How does a binder grip a surface that is already comfortable in water? This site, on an HTH HARE-type domain-containing protein from Kocuria, is largely helical and rich in charged and polar side chains, so a partner must make up for the water it displaces. The binder here is a nanobody. Nothing below is measured: all structures and binding outcomes are computed predictions.

Target sequence: MTSAQDIADWMIDRIRTEGRLSQDQAVQDIPETFGPEWVRTLENGHTGISKEVLAAFRKTHGGTVQWDRDRRFWSVRG

Starting nanobody: QVQLVESGGGLVQPGGSLRLSCAASGFTVSDSDMTWVRQAPGKGPEWIADIHKGRTSSRDDSTKGRFTISRDNAKNTLYLQMTSLKPEDTALYYCTALVRLSGSGKNYRLYRGPGTQVTVSS

The predicted pose of the binder on its target:
């Protein structure tokens, strides 16, 4: 059974293996990999990652991952 | 079973060109998201470009158009065409693939090859 923690671990593994994970890639891959319940429709009509996954993700990386607002991807803080 | 093997690296002068290959076995490249990544000594991995499954090209890359990712489904191989090479491009280049494991629609695994060294020096 998939948990928000499983998805957070997967996101971190991708970032640390590939150097980045974009929000676009995550919202495309998460529903296919884990199921559609882990993404949601935002007020602007775009797709976003569920709040539970994002909360687990922030706790798991503990600040070792940074967000690029302009290009909308996560990467290893450096 | 699943393997990724990169080749085509080597020593090249600044301004030169190289084409890297990532030969895949144990899965079909067109069914997987695939990525080129580089890592220089003492630095973290740096994303270069990717191709989403079912697509034939990508238009985004971290090199401002100097490097182009592509794949040849008949040869089951991913490529990175590198041009206008600079000393800063010196790194280990490797490919990754997000591969669907057999028997389950939700069972994916991320694979990484051992890499091929590119050294850009006068």
């Amino acid at each position: 059974m998939t948990s928000a923690q499983d998805i957070a671990d997967w996101m971190i593994d991708r970032i640390r293996t590939e150097g980045r994970l974009s929000q676009d890639q995550a919202v495309q891959d998460i529903p296919e990999t884990f199921g559609p319940e882990w993404v949601r429709t935002l007020e602007n009509g775009h797709t976003g990652i569920s709040k539970e996954v994002l909360a687990a993700f922030r706790k798991t990386h503990g600040g070792t991952v940074q967000w690029d607002r302009d290009r909308r991807f996560w990467s290893v803080r450096g | 079973q699943v393997q990724l093997v990169e080749s085509g690296g080597g020593l090249v002068q600044p301004g030169g060109s190289l084409r890297l290959s990532c030969a895949a076995s144990g899965f079909t490249v067109s069914d997987s998201d695939m990525t080129w990544v580089r890592q220089a000594p003492g630095k973290g991995p740096e994303w270069i470009a990717d191709i989403h499954k079912g697509r034939t090209s990508s238009r985004d890359d971290s090199t401002k158009g100097r490097f182009t990712i592509s794949r040849d489904n008949a040869k089951n191989t991913l490529y990175l065409q590198m041009t206008s090479l600079k000393p800063e491009d010196t790194a280990l280049y490797y490919c990754t693939a997000l591969v669907r494991l057999s028997g389950s629609g939700k069972n994916y695994r991320l694979y990484r090859g051992p890499g091929t060294q590119v050294t850009v020096s006068s």

Numbering runs sequentially along each chain, with no antibody scheme. Every swap is made in the nanobody and compared with the working design, the best version so far.

L110, in the binder's CDR3 loop, rests against target R14, T17 and E18. Does the L110N variant bind better or worse than the working design?

Result: Far worse; predicted binding drops sharply. The variant has no reliably modelled position on the target, so its contacts are unknown. Polar asparagine is probably a poor substitute for leucine against the carbon-rich parts of those side chains.

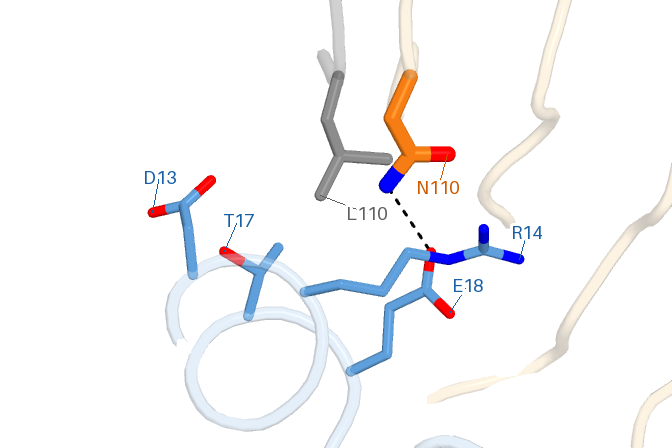
L110N beside target D13, R14, T17 and E18, with the old side chain gray, the new one orange and target residues blue. The close-ups each come from a single predicted structure, whose polar contacts are dashed; the discussion ignores those that don't recur across predictions.

Y108 in CDR3 hydrogen-bonds to target E32 and lies against E32 and T33. Is Y108L better, worse or the same?

Result: Better, by prediction, and Y108L joins the working design. Leucine touches target D29, E32 and T33. Binder R100 gains packing and a salt bridge with target E32, and binder K106 reaches target F34. Binder P45 leaves target T17, while binder W47 and H52 lose hydrogen bonds to target E18 and Q25, respectively. Removing the tyrosine may free E32 for a charged partner, outweighing those losses.

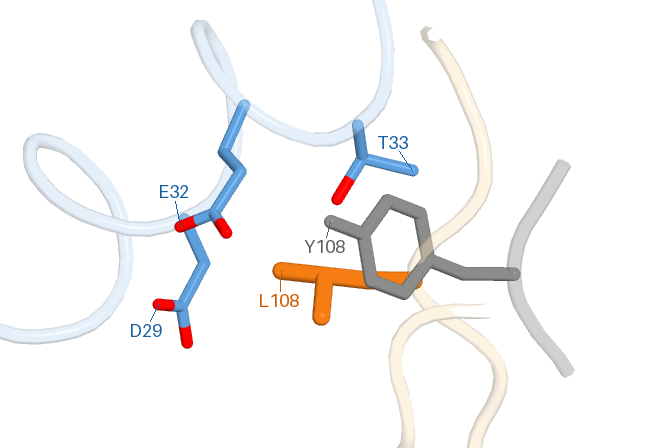
Y108L with target D29, E32 and T33.

K106 in CDR3 now leans on target F34. After K106D, how well does the nanobody bind?

Result: Far less well, the prediction suggests, and no dependable bound arrangement emerges. A likely cause is repulsion between the new carboxylate and nearby target acids such as E32 and E37.

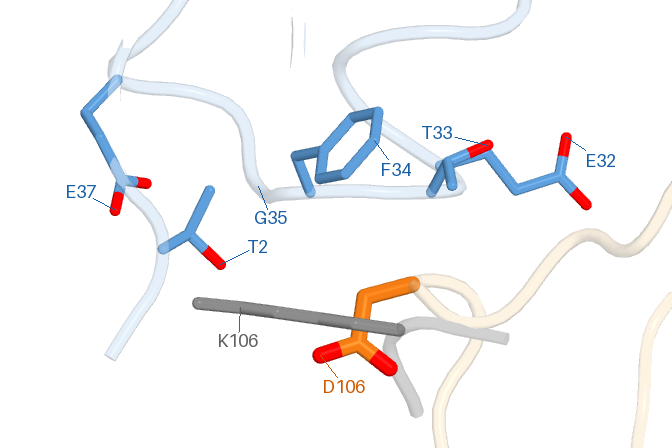
K106D laid onto the earlier design's pose, near target E32, T33, F34 and E37.

L98 in CDR3 sits against target D29. Does L98D improve or weaken binding?

Result: Predicted binding weakens. The aspartate forms a salt bridge with target R14 but lies close to the negative D29, and binder R100 stops packing against target E32. Repulsion and the cost of burying a charge may exceed what the bridge repays.

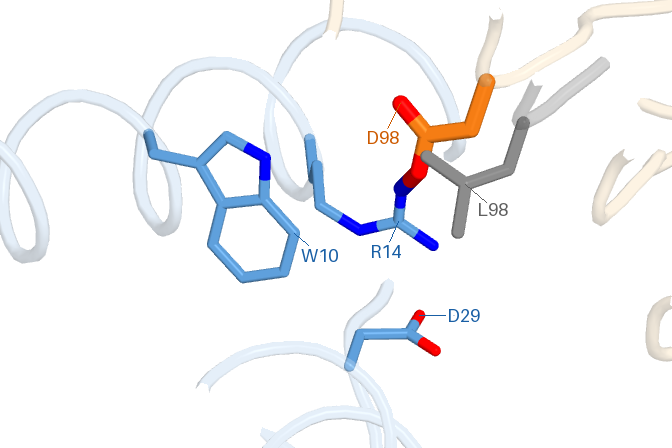
L98D with target W10, R14 and D29.

Binder L110 still covers target R14, T17 and E18. Is L110Q better, worse or the same?

Result: Much worse, as computed. Glutamine touches target T17 and hydrogen-bonds to E18, but gives up R14. Binder T35 loses its own hydrogen bond to target E18, and binder R100 its packing on target E32. The amide seems to compete for an already partnered glutamate while sacrificing nonpolar contact.

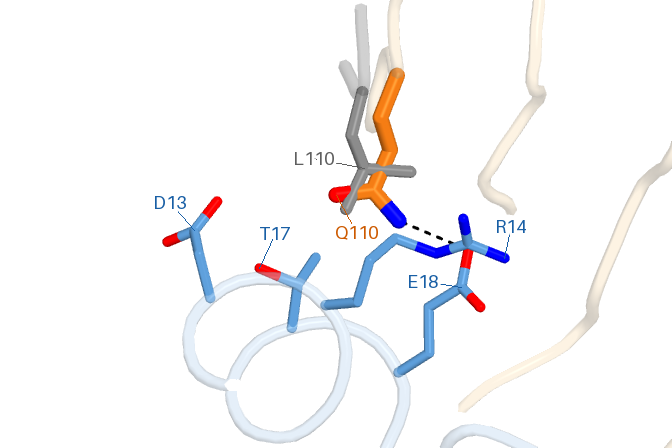
L110Q with target D13, R14, T17 and E18.

L110W puts a large aromatic side chain where leucine meets target R14, T17 and E18. How well does this variant bind?

Result: It is expected to bind far less well. Tryptophan keeps those neighbors and adds target D13, and binder K106 forms a salt bridge with target D6. However, binder L98 leaves target D29, and binder R100 loses its packing and salt bridge with target E32. The bulky ring may displace the rest of CDR3.

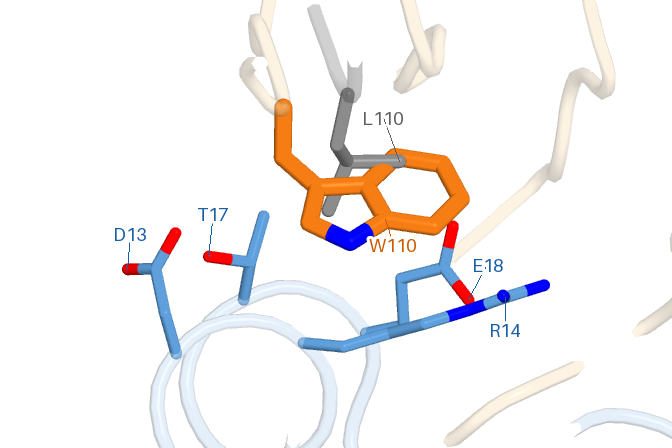
L110W with target D13, R14, T17 and E18.

K106G removes the CDR3 side chain that touches target F34. Is binding better or worse?

Result: Neither; predicted binding is about the same, and lysine stays. Glycine only grazes target E32. Lysine apparently contributes little, which suggests that K106D suffers from the added acid more than from the missing lysine.

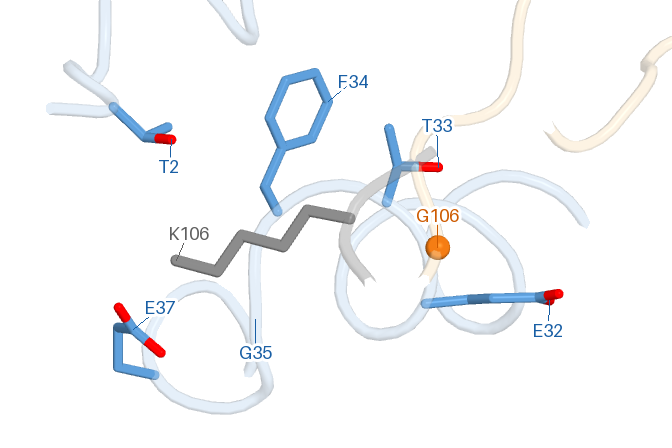
K106G with target E32, T33, F34 and G35.

L98V shortens the CDR3 side chain lying against target D29. Is this variant better, worse or the same?

Result: Better in the prediction, so L98V is carried forward with Y108L. Valine only brushes target R14 and D29. Binder K53 loses its salt bridge to target E32, binder R100 its packing there, and binder L108 its contact with target T33. These contacts do not explain the gain; a compact, uncharged side chain may simply suit the loop.

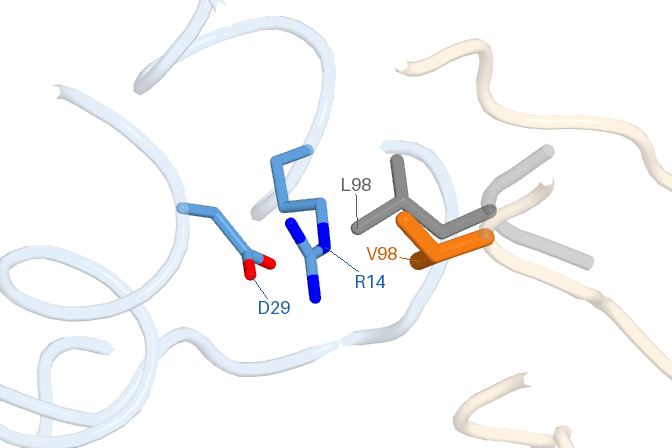
L98V with target R14 and D29.

In this working design, binder K106 rests on target T33 and F34. After K106S, how well does it bind?

Result: About as well as before, by prediction, and the swap is not kept. Serine scarcely reaches target T33, again suggesting that the lysine's contacts are dispensable.

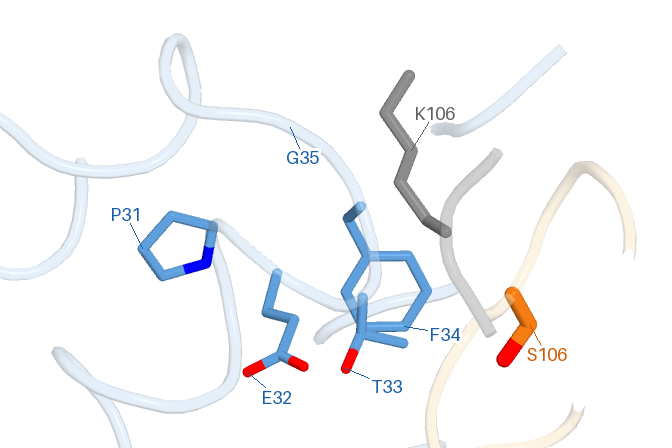
K106S with target P31 through G35.

T35 in CDR1 hydrogen-bonds to target E18. Does T35S bind better or worse than the working design?

Result: Worse; computed binding drops. Serine retains a hydroxyl but loses the hydrogen bond, hardly touching E18, and binder K106 slips off target T33. Threonine's methyl group probably helps hold its hydroxyl toward the carboxylate.

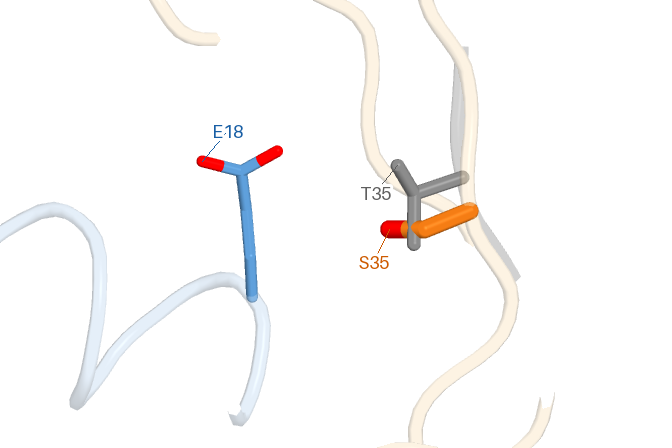
T35S with target E18.

With V98 in place, binder L110 still contacts target R14, T17 and E18. Is L110W better, worse or the same in this setting?

Result: Far worse again, as predicted. Tryptophan spreads across target W10, D13, R14 and T17 and hydrogen-bonds to T17, but no longer covers E18. A broader footprint apparently cannot replace leucine's fit in either setting.

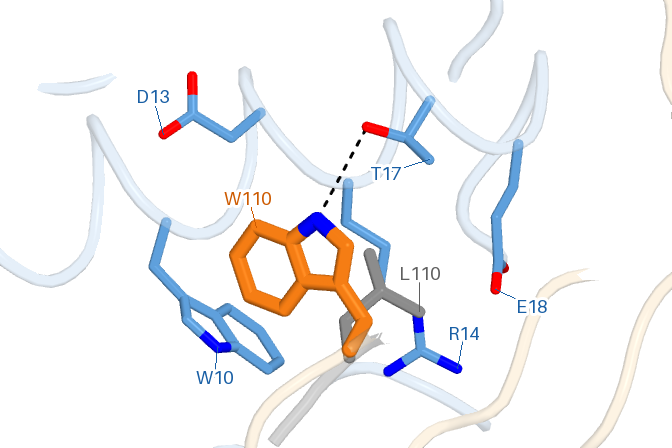
L110W with target W10, D13, R14, T17 and E18.

D33 in CDR1 hydrogen-bonds to target Q28 and sits near the like-charged target D29. After D33Y, how well does the nanobody bind?

Result: Predicted binding falls steeply, and the complex cannot be modelled with confidence. Although the swap removes a like-charge pairing, the ring may be too large here or unable to replace aspartate's hydrogen bond.

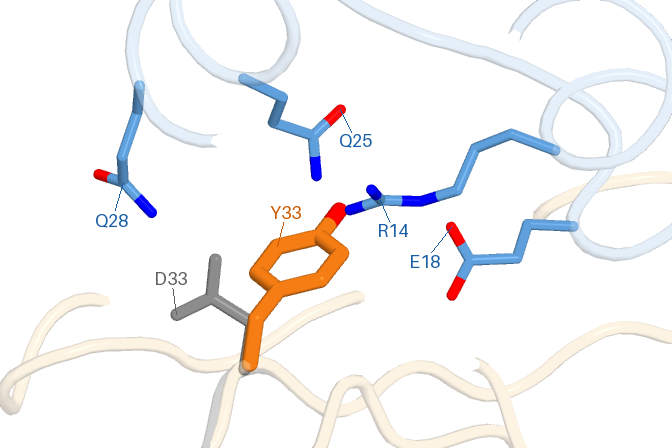
D33Y laid onto the earlier design's pose, with target R14, E18, Q25 and Q28.

K53 in CDR2 now makes only glancing contact with target Q28 and E32. Does K53N bind better or worse?

Result: Neither; computed binding is about level, so K53 remains. Asparagine hydrogen-bonds to target Q28. Binder H52 also bonds to Q28 and packs against target Q25, while binder D50 forms a salt bridge with target R20. These new polar interactions may only repay the cost of shedding water.

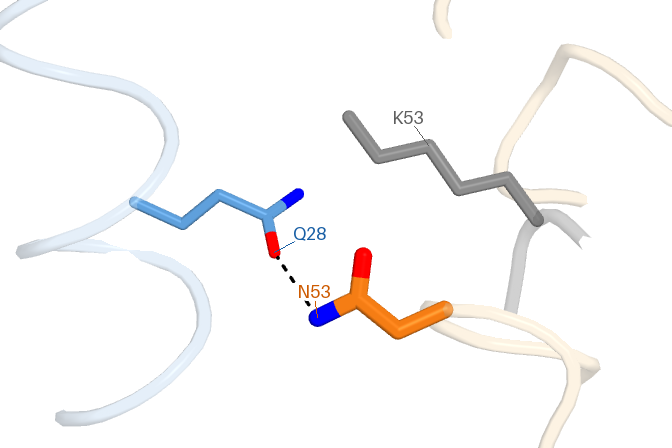
K53N with target Q28, the old binder laid onto the new pose.

K53T puts a short, branched side chain where lysine skims target Q28 and E32. Is it better, worse or the same?

Result: Worse, by prediction. Threonine finds no lasting contact with the target. Binder D61 gains a salt bridge to target R71, but binder K106 leaves target F34. Threonine may lack the reach of lysine or asparagine.

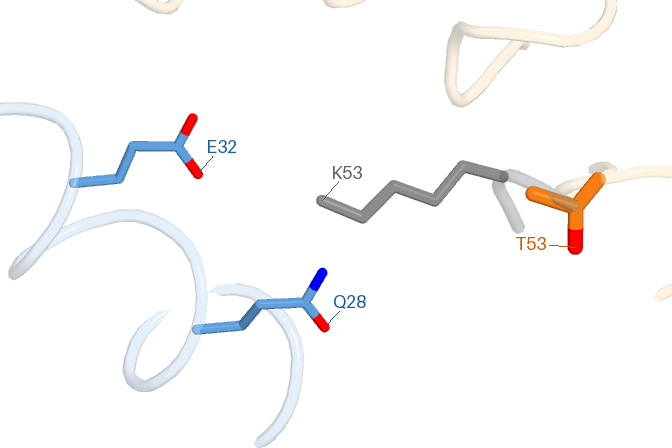
K53T with target Q28 and E32.

K53S trades that same light contact with target Q28 and E32 for a small, unbranched side chain. How well does it bind?

Result: It is expected to bind less well. Serine also makes no stable target contact, so short reach is a likelier explanation than threonine's branching.

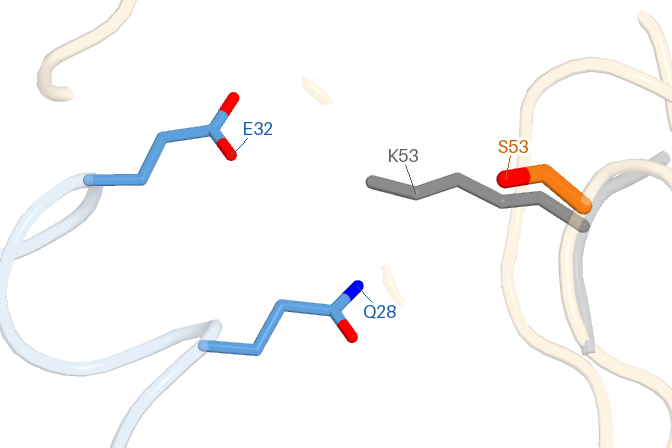
K53S with target Q28 and E32.

Binder K106 lies along target T33 and F34. Does K106Y bind better or worse than the working design?

Result: Better; predicted binding improves, and K106Y is kept. Tyrosine extends over target E32, T33, F34, G35 and P36, where a helix ends and the chain turns. A flat ring probably suits the exposed glycine backbone and neighboring proline better than a flexible lysine does.

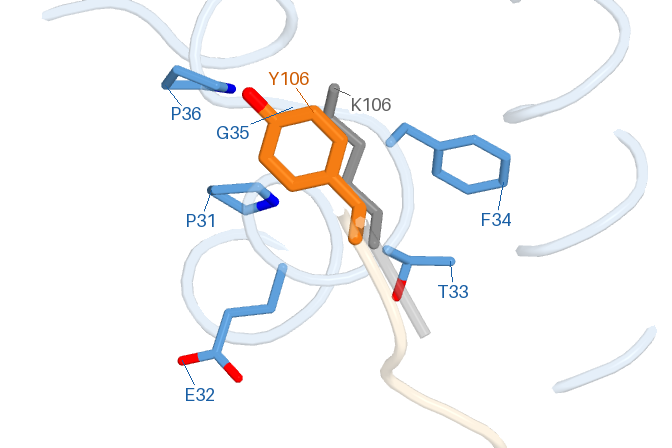
K106Y with target P31 through P36.

Y106I replaces the ring spanning target E32 through P36 with a branched aliphatic side chain. Is it better, worse or the same?

Result: Worse, as computed. Isoleucine holds no consistent contact with the target. Hydrophobic character alone seems insufficient without the ring's length and flat face.

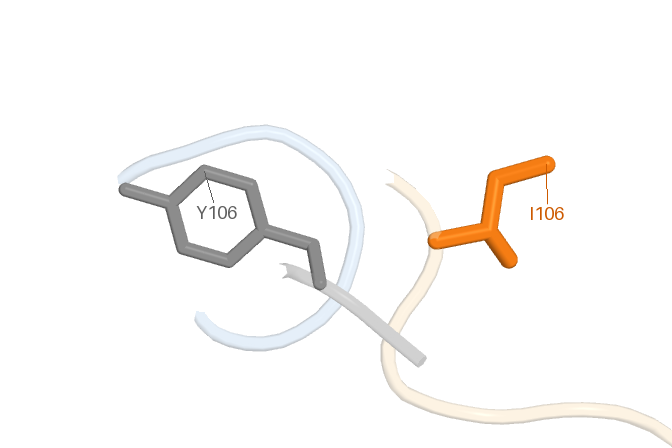
Y106I, the old binder laid onto the new pose, with no target residue close enough to draw.

With Y106 present, binder D33 still hydrogen-bonds to target Q28, close to target D29. After D33Y, how well does this design bind?

Result: Far less well in the prediction, again with no trustworthy placement on the target. The repeated loss suggests a poor fit at position 33 that Y106 cannot offset.

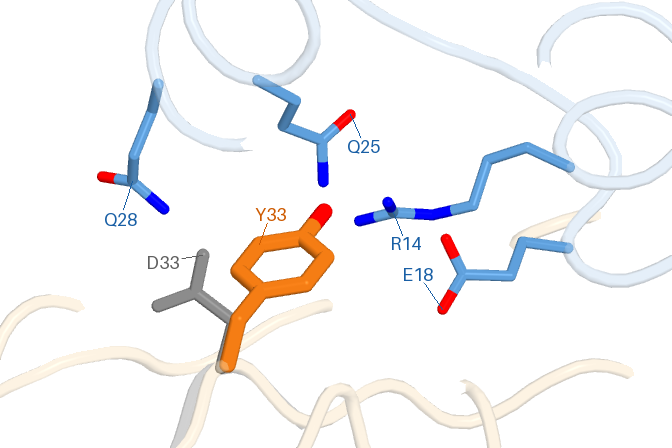
D33Y laid onto the earlier design's pose, with target R14, E18, Q25 and Q28.

The top-ranked design carries L98V, K106Y and Y108L. It is predicted to bind far better than the start, and its interface is modelled with confidence.

Final nanobody: QVQLVESGGGLVQPGGSLRLSCAASGFTVSDSDMTWVRQAPGKGPEWIADIHKGRTSSRDDSTKGRFTISRDNAKNTLYLQMTSLKPEDTALYYCTAVVRLSGSGYNLRLYRGPGTQVTVSS

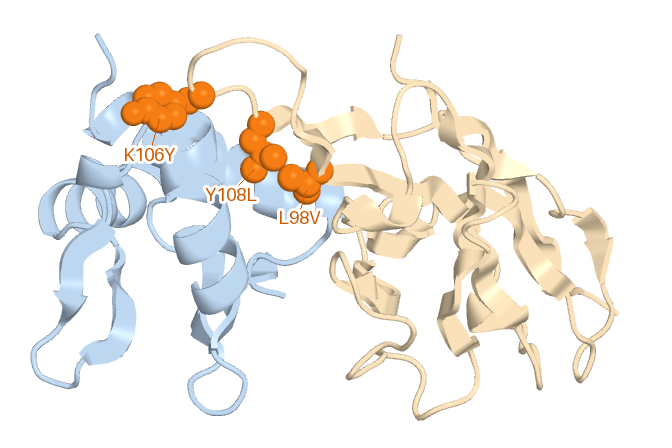
The whole final complex, target pale blue and binder pale orange, with the changed side chains V98, Y106 and L108 as orange spheres.

Against this target, the predictions favor well-fitted, largely nonpolar side chains in CDR3. Leucine is preferred at 110, over target R14, T17 and E18, and at 108, against target D29 and E32. Position 98 favors compact valine, and 106 favors a tyrosine ring across target E32 through P36.

They also favor keeping binder D33 bonded to target Q28, binder T35 bonded to target E18, and lysine or asparagine at 53. Other modelled contacts are untested by swaps: binder T96 hydrogen-bonds to target E18, while binder R100 and the N107 backbone engage target E32. The binder's framework contributes too, with V37, P45, W47, Y94 and R112 meeting target R16 through R20, and D60 pairing with target R71.

The predictions disfavor new acids at binder positions 98 and 106, amides or tryptophan at 110, tyrosine at 33, serine at 35, serine or threonine at 53, and isoleucine in place of Y106. Size, shape and neighboring charge appear to be better guides here than added contacts alone.